# Side-chain preferences at the interface of a nanobody and a bacterial toxin

The target is a bacterial toxin: MNRFRLSPEAVQDITAIWTYIAQDNVSMARRVRLELLAVCRRLSQNPGIGHRREDLTDKPVRFFPVYSYLIIYNPDTEPLEIVRVLHGSQNIPRLLE

The starting nanobody, numbered sequentially along its chain, is: EVQLLESGGGEVQPGGSLRLSCAASGFFLRLFDMSWYRQAPGKQREWVSTIEFDSKTKYAESVKGRFTISRDNAKNTLYLQMSSLRAEDTAVYYCAKAKDVGNDDYREEDYDYWGQGTLVTVKP

In silico complex, binder last:
């Protein structure tokens, strides 16, 4: 299992992250985007390495941290579905409804 | 609205070179695997080359050493530099966006958006 798919919302999330960082530091924006995608590939190879957060959601997703962001994905999908990529300070339960 | 717009096709003599472009809009092409396909008259569309999101490149055996896939993320544009062109390279060339990242077999069903194509003719 080596494939992942970005949901439309996850594509928007990653784009917003890049745009926000790039206002001040294009090199950092590029590094963060590359790392987020590299971790998505790693998760597709090993879907079980993230953690459930039942305190945040009852949806069948796991969480994996990258910098200040959380990659939120459904481990039981093929290709692996990346549901959202959110900053840890955001209202994650509301954004996952 | 995702769009892929190919350009750069034309007629060329054997041994000549062309550079194809595919302008992408509606998405950042760097987030996805992007591919070139081609279709000669009366033949099935065949995979030519892929550039993966991490910039790894792969080529069909028939074009290795002659074609180079690349991209310009600032212009959101995919390229195919073709050199040492042969008559068997005559085809309509298409760019395509993969649905998923990490495909190994490059089947047409793995792509959700295709351009309209650009014709390359290598004269006899």
């Amino acid at each position: 299992m080596n494939r992942f798919r970005l949901s439309p919302e996850a594509v928007q999330d990653i784009t917003a992250i890049w745009t926000y960082i790039a206002q001040d530091n294009v090199s950092m924006a590029r590094r963060v985007r590359l790392e987020l995608l590299a971790v998505c590939r790693r998760l597709s190879q090993n879907p079980g390495i993230g953690h459930r957060r039942e305190d945040l959601t009852d949806k069948p997703v796991r969480f994996f941290p990258v910098y200040s962001y959380l990659i939120i994905y459904n481990p039981d999908t093929e290709p692996l579905e990346i549901v959202r990529v959110l900053h840890g300070s955001q209202n994650i339960p509301r954004l996952l409804e | 609205e995702v769009q892929l717009l190919e350009s750069g096709g034309g007629e060329v003599q054997p041994g000549g070179s062309l550079r194809l472009s595919c302008a992408a809009s509606g998405f950042f092409l760097r987030l996805f695997d992007m591919s070139w396909y081609r279709q000669a008259p009366g033949k099935q569309r065949e995979w030519v080359s892929t550039i993966e999101f991490d910039s790894k490149t792969k080529y069909a055996e028939s074009v290795k050493g002659r074609f180079t896939i690349s991209r310009d993320n600032a212009k959101n544009t995919l390229y195919l530099q073709m050199s040492s062109l042969r008559a068997e390279d005559t085809a309509v060339y298409y760019c395509a966006k993969a649905k998923d990242v990490g495909n190994d077999d490059y089947r047409e069903e793995d792509y959700d958006y295709w351009g309209q194509g650009t014709l390359v003719t290598v004269k006899p």

All structures and changes in binding described here come from computation rather than measurement.

## Charged and aromatic positions in CDR2 and CDR3

The predicted effect of Ser55Asp is stronger binding. In the binder's CDR2, Ser55 has no stable partner, whereas Asp55 forms a salt bridge with target Arg30. The binder's own Arg30 also gains a backbone hydrogen bond to target Arg33. These gains appear to outweigh the loss of binder Asp100's packing against target Arg5 and binder Asn103's hydrogen bond to target Arg3. The edit is carried forward.

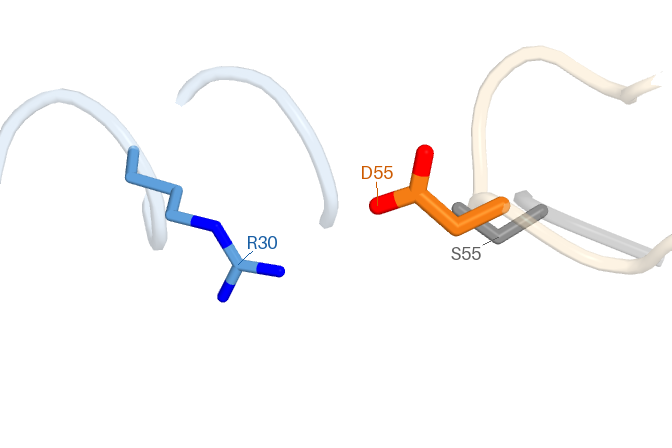
Ser55Asp beside target Arg30, with the old side chain in gray, the new one in orange and target residues in blue. The close-ups each come from a single predicted structure, whose polar contacts are dashed; a bond that most other predictions lack is treated as absent in the text.

Consider Asp100Arg with Asp110Asn, which together are predicted to worsen binding greatly. Both CDR3 aspartates form salt bridges with target Arg3, and Asp100 also rests against that arginine and target Pro79. The variant cannot be placed reliably on the toxin. Repulsion between the new arginine and target Arg3 is plausible, although the two edits cannot be separated. Neither is kept.

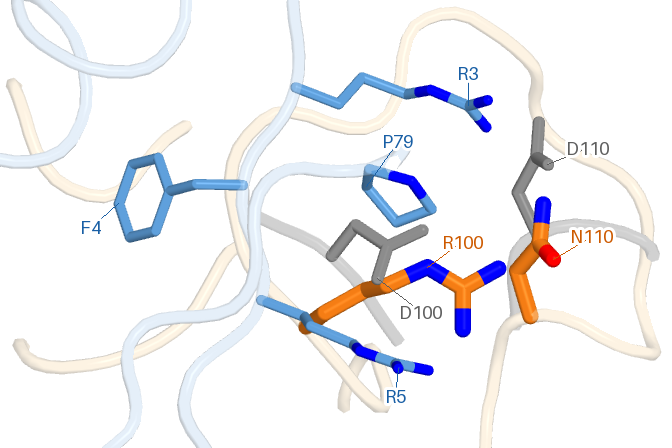
Asp100Arg and Asp110Asn with target Arg3, Phe4, Arg5 and Pro79.

Asp104Leu, applied to the running best, yields what is predicted to be a looser binder and is dropped. This CDR3 aspartate only grazes target Asn2, and the variant's binding position is uncertain, so the contacts do not explain the decline.

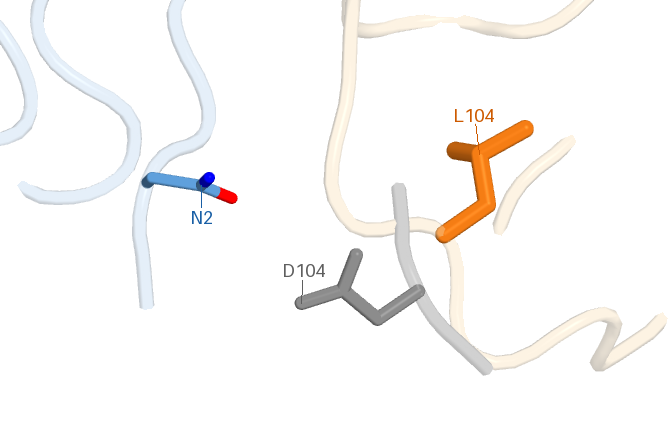
Asp104Leu near target Asn2, with the variant laid onto the earlier design's pose.

For Phe53Leu, the predicted outcome is a large loss of affinity. In CDR2, Phe53 lies against target Leu37 and Arg41, but with leucine no dependable arrangement of the complex emerges. Leucine is also hydrophobic, which suggests that this site needs the reach or flat face of a ring. The running best is unchanged.

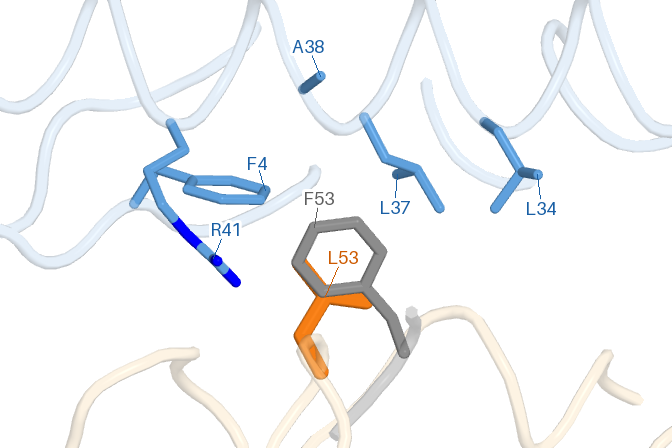
Phe53Leu among target Phe4, Leu34, Leu37, Ala38 and Arg41.

## CDR1 and the target's helical surface

In short, Arg30Met is expected to give better binding. Binder Arg30 packs against target Trp18 and Arg33 and makes a backbone hydrogen bond to the latter, but brings two positive charges together. Methionine preserves those contacts without the charge, which probably explains the gain. Elsewhere, binder Phe28 reaches target Trp18, framework Arg71 comes near the like-charged target Arg33, and binder Asp110 loses its salt bridge to target Arg3. This variant becomes the running best.

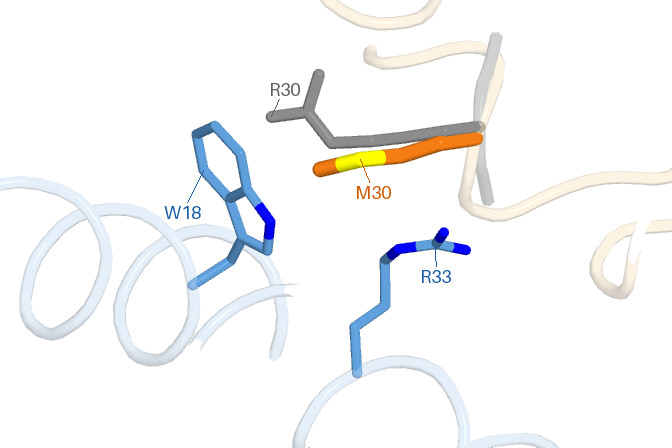
Binder Arg30Met with target Trp18 and Arg33.

Phe32Tyr seems to leave predicted affinity intact. Either ring at this CDR1 position only brushes target Val11, and the added hydroxyl finds no evident partner. Binder Phe28 loses its contact with target Trp18 at little apparent cost. Phenylalanine stays.

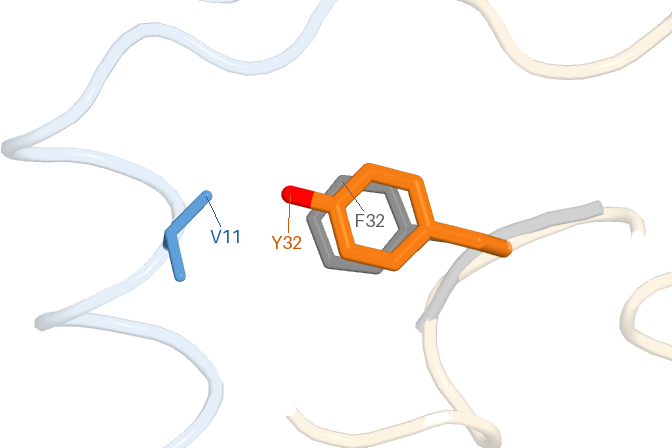
Phe32Tyr beside target Val11.

## The target's N-terminal strand and neighbouring helix

The expected effect of Val101Asp is that binding gets neither stronger nor weaker. Both CDR3 residues sit against target Phe4 and share a main-chain hydrogen bond with it, an interaction that may explain the tolerance because it uses no side-chain atoms. Binder Leu31, Phe53 and Asp55 gain contacts with target Val11, Phe4 and Arg33, respectively, while binder Phe28 leaves target Trp18. The edit is not adopted.

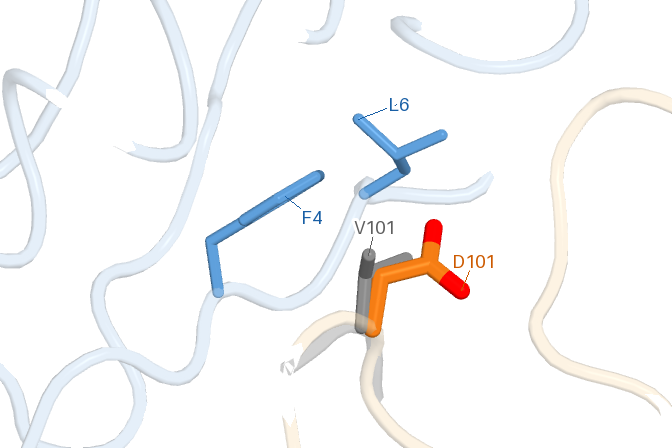
Val101Asp with target Phe4 and Leu6.

Consider next Phe53Tyr with Asp100Tyr, a pair that tends to improve modelled binding. Binder Tyr53 remains against target Leu37, exchanges packing on target Arg41 for a hydrogen bond, and adds a backbone hydrogen bond to target Arg33. Binder Tyr100 gives up the salt bridges that aspartate makes to target Arg3 and Arg5 in the running best, yet still covers both arginines and target Pro79.

Binder Leu31 also gains packing against target Leu6 and Val11, binder Asp55 bridges to target Arg33, and binder Lys56 is no longer close to the like charge of target Arg41. Tyrosine may suit these arginine-rich sites by offering both a ring and a hydroxyl, but neither edit can be credited alone. Both are carried forward.

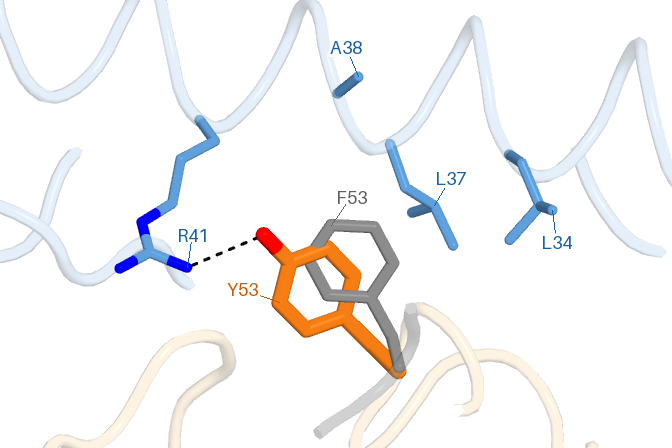
Phe53Tyr with target Leu34, Leu37, Ala38 and Arg41.

## Around target Trp18 and Arg33

Phe28Trp, applied to this design, yields a looser binder in the prediction and is set aside. In CDR1, Phe28 contacts target Thr15 and Trp18, and tryptophan keeps both while also reaching target Arg33. The contacts alone do not explain the loss, although the larger ring may be awkward for the loop to accommodate.

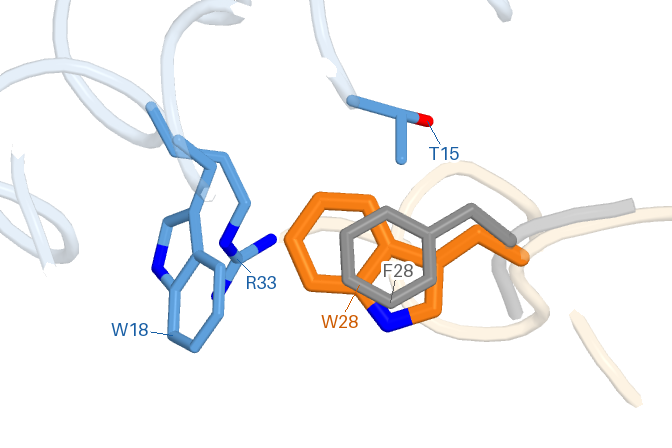
Phe28Trp with target Thr15, Trp18 and Arg33.

For Phe28Pro, the computed outcome is a gain of affinity. Proline relinquishes target Thr15 and Trp18 and settles against target Val11 instead. Because proline restricts the backbone, it may hold CDR1 in a shape suited to binding, which could matter more here than aromatic surface. Pro28 joins the running best.

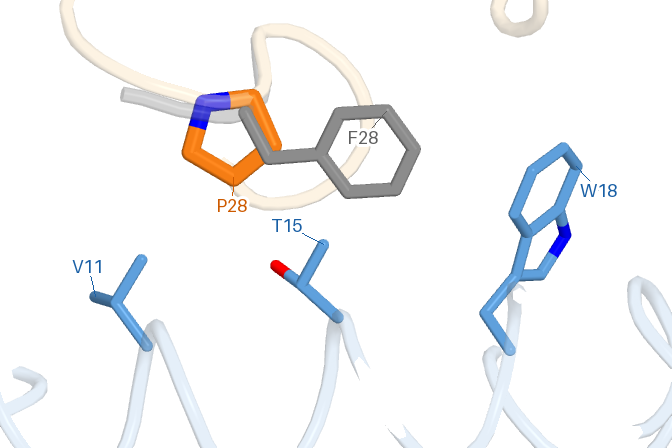
Phe28Pro with target Val11, Thr15 and Trp18.

Put briefly, Asp55Gly is predicted to mean worse binding. Binder Asp55 pairs with both Arg30 and Arg33 of the target, whereas glycine makes no lasting contact. Hydrogen bonds from binder Tyr53 to target Arg41 and from binder Asn103 to target Arg3 also disappear, and binder Arg107 approaches target Arg3. As with the original serine, the comparison suggests that negative charge is valuable here, and Asp55 stays.

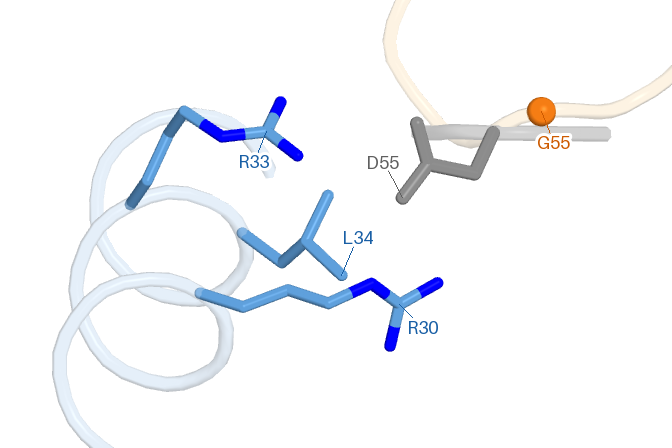
Asp55Gly with target Arg30, Arg33 and Leu34.

Met30Trp seems to diminish predicted affinity. Tryptophan retains methionine's packing against target Trp18 and Arg33 and its backbone hydrogen bond, and extends to target Thr15. Binder Leu31 gains target Leu37, while binder Arg107 again nears the positive target Arg3. That repulsion or the rigid ring's bulk could offset the extra packing, but the cause is unclear. Methionine is retained.

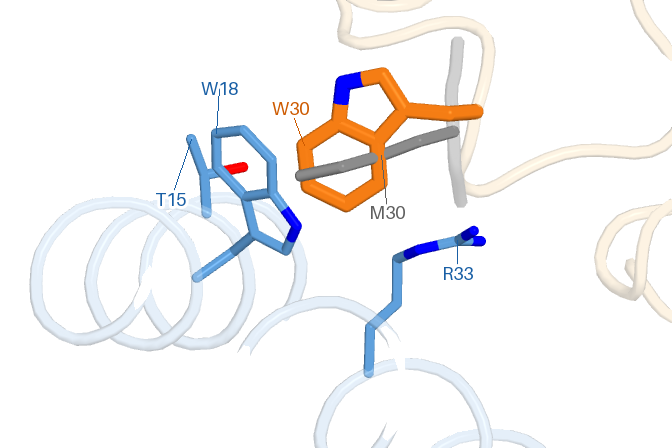
Met30Trp with target Thr15, Trp18 and Arg33.

## CDR3 at the strand and CDR1 at target Val11

The predicted effect of Tyr100Trp is weaker binding. Tyrosine spans target Arg3, Arg5 and Pro79, whereas tryptophan misses Arg5. Target Arg3 also loses its hydrogen bond with binder Asn103 and its salt bridge with binder Asp110, both of which have returned in the running best. The larger ring may shift CDR3 along the strand, and it is not kept.

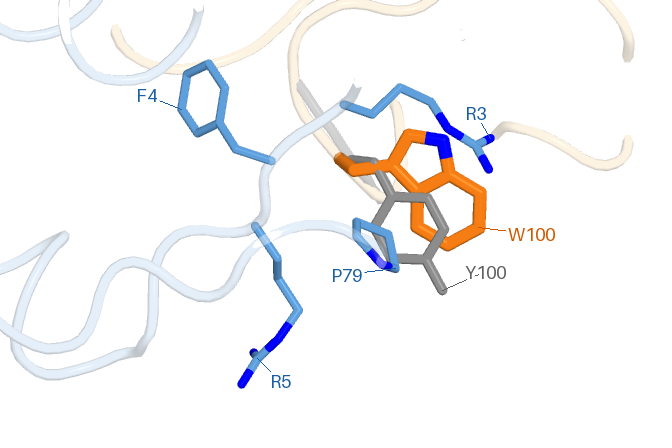
Tyr100Trp with target Arg3, Phe4, Arg5 and Pro79.

Consider Phe32Leu, which is expected to worsen binding substantially. Binder Phe32 now packs against target Val11, and leucine fails to sustain any contact with the toxin. Binder Tyr53, Asp55 and Asn103 lose polar contacts with target Arg41, Arg33 and Arg3, respectively. These scattered losses, together with the earlier tolerance of tyrosine, suggest that an aromatic ring here supports the neighbouring loops. Phe32 remains.

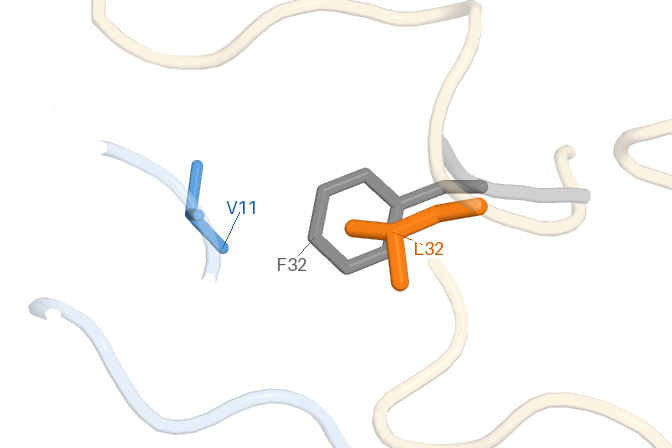
Phe32Leu beside target Val11.

Asn103Glu and Asp104Trp, applied together, yield a binder modelled as looser. Asn103 packs against and hydrogen-bonds to target Arg3, which glutamate scarcely reaches despite its complementary charge. Binder Asp104 now has a salt bridge with target Arg41, whereas tryptophan finds no stable partner. Binder Tyr53 and Asp55 also lose their polar links to target Arg41 and Arg33, respectively. Either edit could be responsible, and both are dropped.

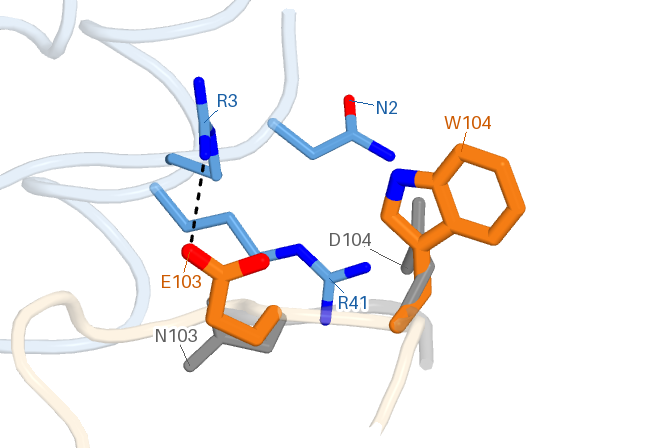
Asn103Glu and Asp104Trp with target Asn2, Arg3 and Arg41.

For Pro28Gly, the prediction is essentially no change in affinity. Proline's packing against target Val11 gives way to glancing contact with Val11 and Thr15, while binder Met30 gains target Thr15 and binder Asn73 gains target Trp18. Since flexible glycine does about as well, proline's advantage over phenylalanine probably reflects reduced bulk more than rigidity. The running best keeps Pro28.

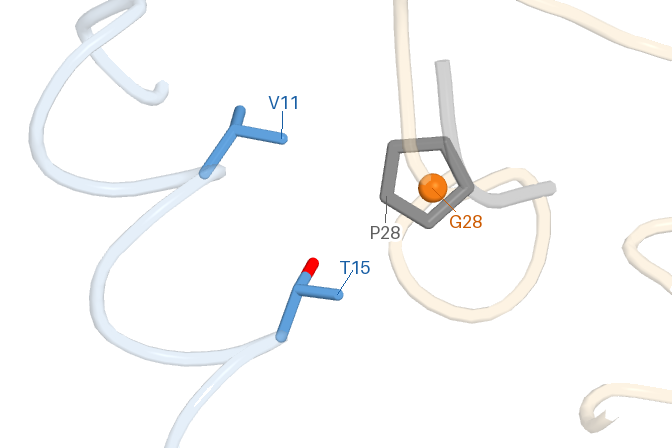
Pro28Gly with target Val11 and Thr15.

## Charge near target Arg3, Arg33 and Arg41

In brief, Asp110Ala is expected to make no difference to binding. Alanine removes this CDR3 position's salt bridge with target Arg3 and offers no replacement, and binder Asn103 loses its hydrogen bond to the same arginine. These interactions may contribute little, as is common where water competes for polar groups. The edit is not carried forward.

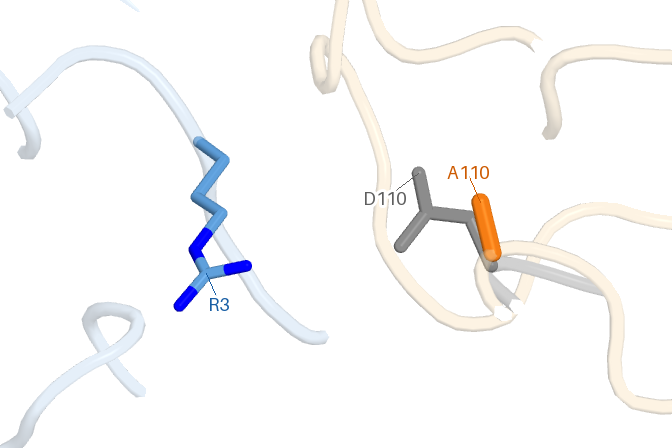
Asp110Ala beside target Arg3.

Met30Glu appears to reduce computed affinity. Glutamate stays against target Arg33 and forms a salt bridge with it, but loses methionine's backbone hydrogen bond and its packing against target Trp18. Binder Tyr53 also loses its hydrogen bonds, and binder Asp55 its bridge to target Arg33. The new carboxylate may merely displace an existing partner while sacrificing nonpolar contact, so Met30 stays.

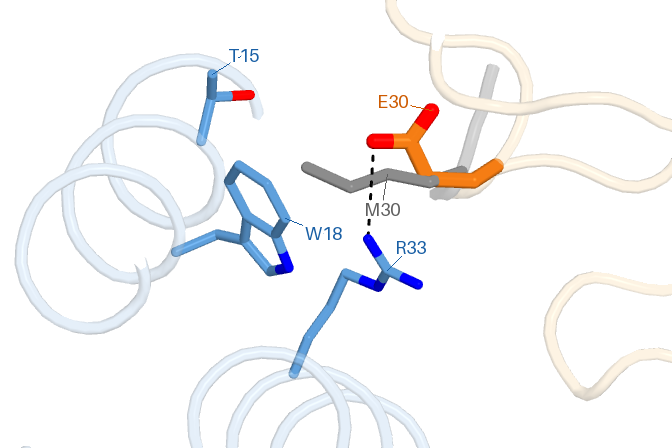
Met30Glu with target Thr15, Trp18 and Arg33.

The predicted effect of Gly102Glu is much weaker binding. This CDR3 glycine lightly touches target Asn2, Arg3 and Arg41, whereas glutamate packs against Arg41 and forms a salt bridge with it. Although CDR1 gains some packing, binder Tyr53 loses its hydrogen bond to target Arg41, binder Tyr100 leaves target Arg5, and binder Val101 loses its main-chain bond to target Phe4. The added side chain probably pulls CDR3 out of alignment with the strand. The edit is rejected.

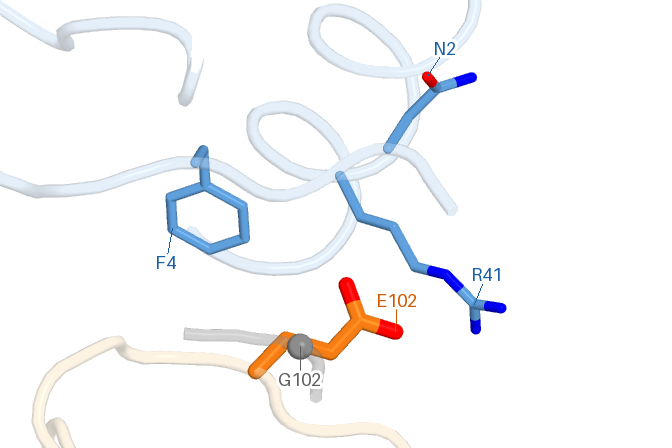
Gly102Glu with target Asn2, Phe4 and Arg41.

## The interface as a whole

The best design overall carries Phe28Pro, Arg30Met, Phe53Tyr, Ser55Asp and Asp100Tyr, and is predicted to bind far better than the starting nanobody, with a confidently modelled interface.

Its sequence is: EVQLLESGGGEVQPGGSLRLSCAASGFPLMLFDMSWYRQAPGKQREWVSTIEYDDKTKYAESVKGRFTISRDNAKNTLYLQMSSLRAEDTAVYYCAKAKYVGNDDYREEDYDYWGQGTLVTVKP

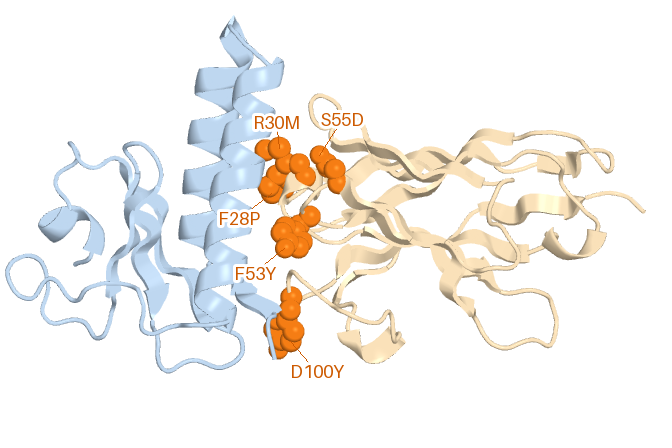
The final complex, with the target in pale blue, the binder in pale orange and side chains that differ from the start as orange spheres.

The predictions favor a binder that meets this arginine-rich surface with neutral packing groups and selectively placed negative charge. In CDR1, they favor a small residue at 28, methionine at 30 against target Trp18 and Arg33, and an aromatic ring at 32, with the unvaried Leu31 supplying further packing. In CDR2, they favor an aromatic ring at 53, by target Leu37 and Arg41, and aspartate at 55 to pair with target Arg30 and Arg33.

In CDR3, the favored arrangement has tyrosine at 100, a main-chain hydrogen bond from 101 to target Phe4, glycine at 102, and the original Asn103 and Asp104. The side chains at binder positions 101 and 110 appear more negotiable.

The predictions argue against tryptophan at binder positions 28, 30 and 100, leucine in place of the rings at 32 and 53, and positive charge beside the target's arginines. They also disfavor glutamate at binder positions 30 and 102, where a new salt bridge comes at the expense of established packing and backbone hydrogen bonds.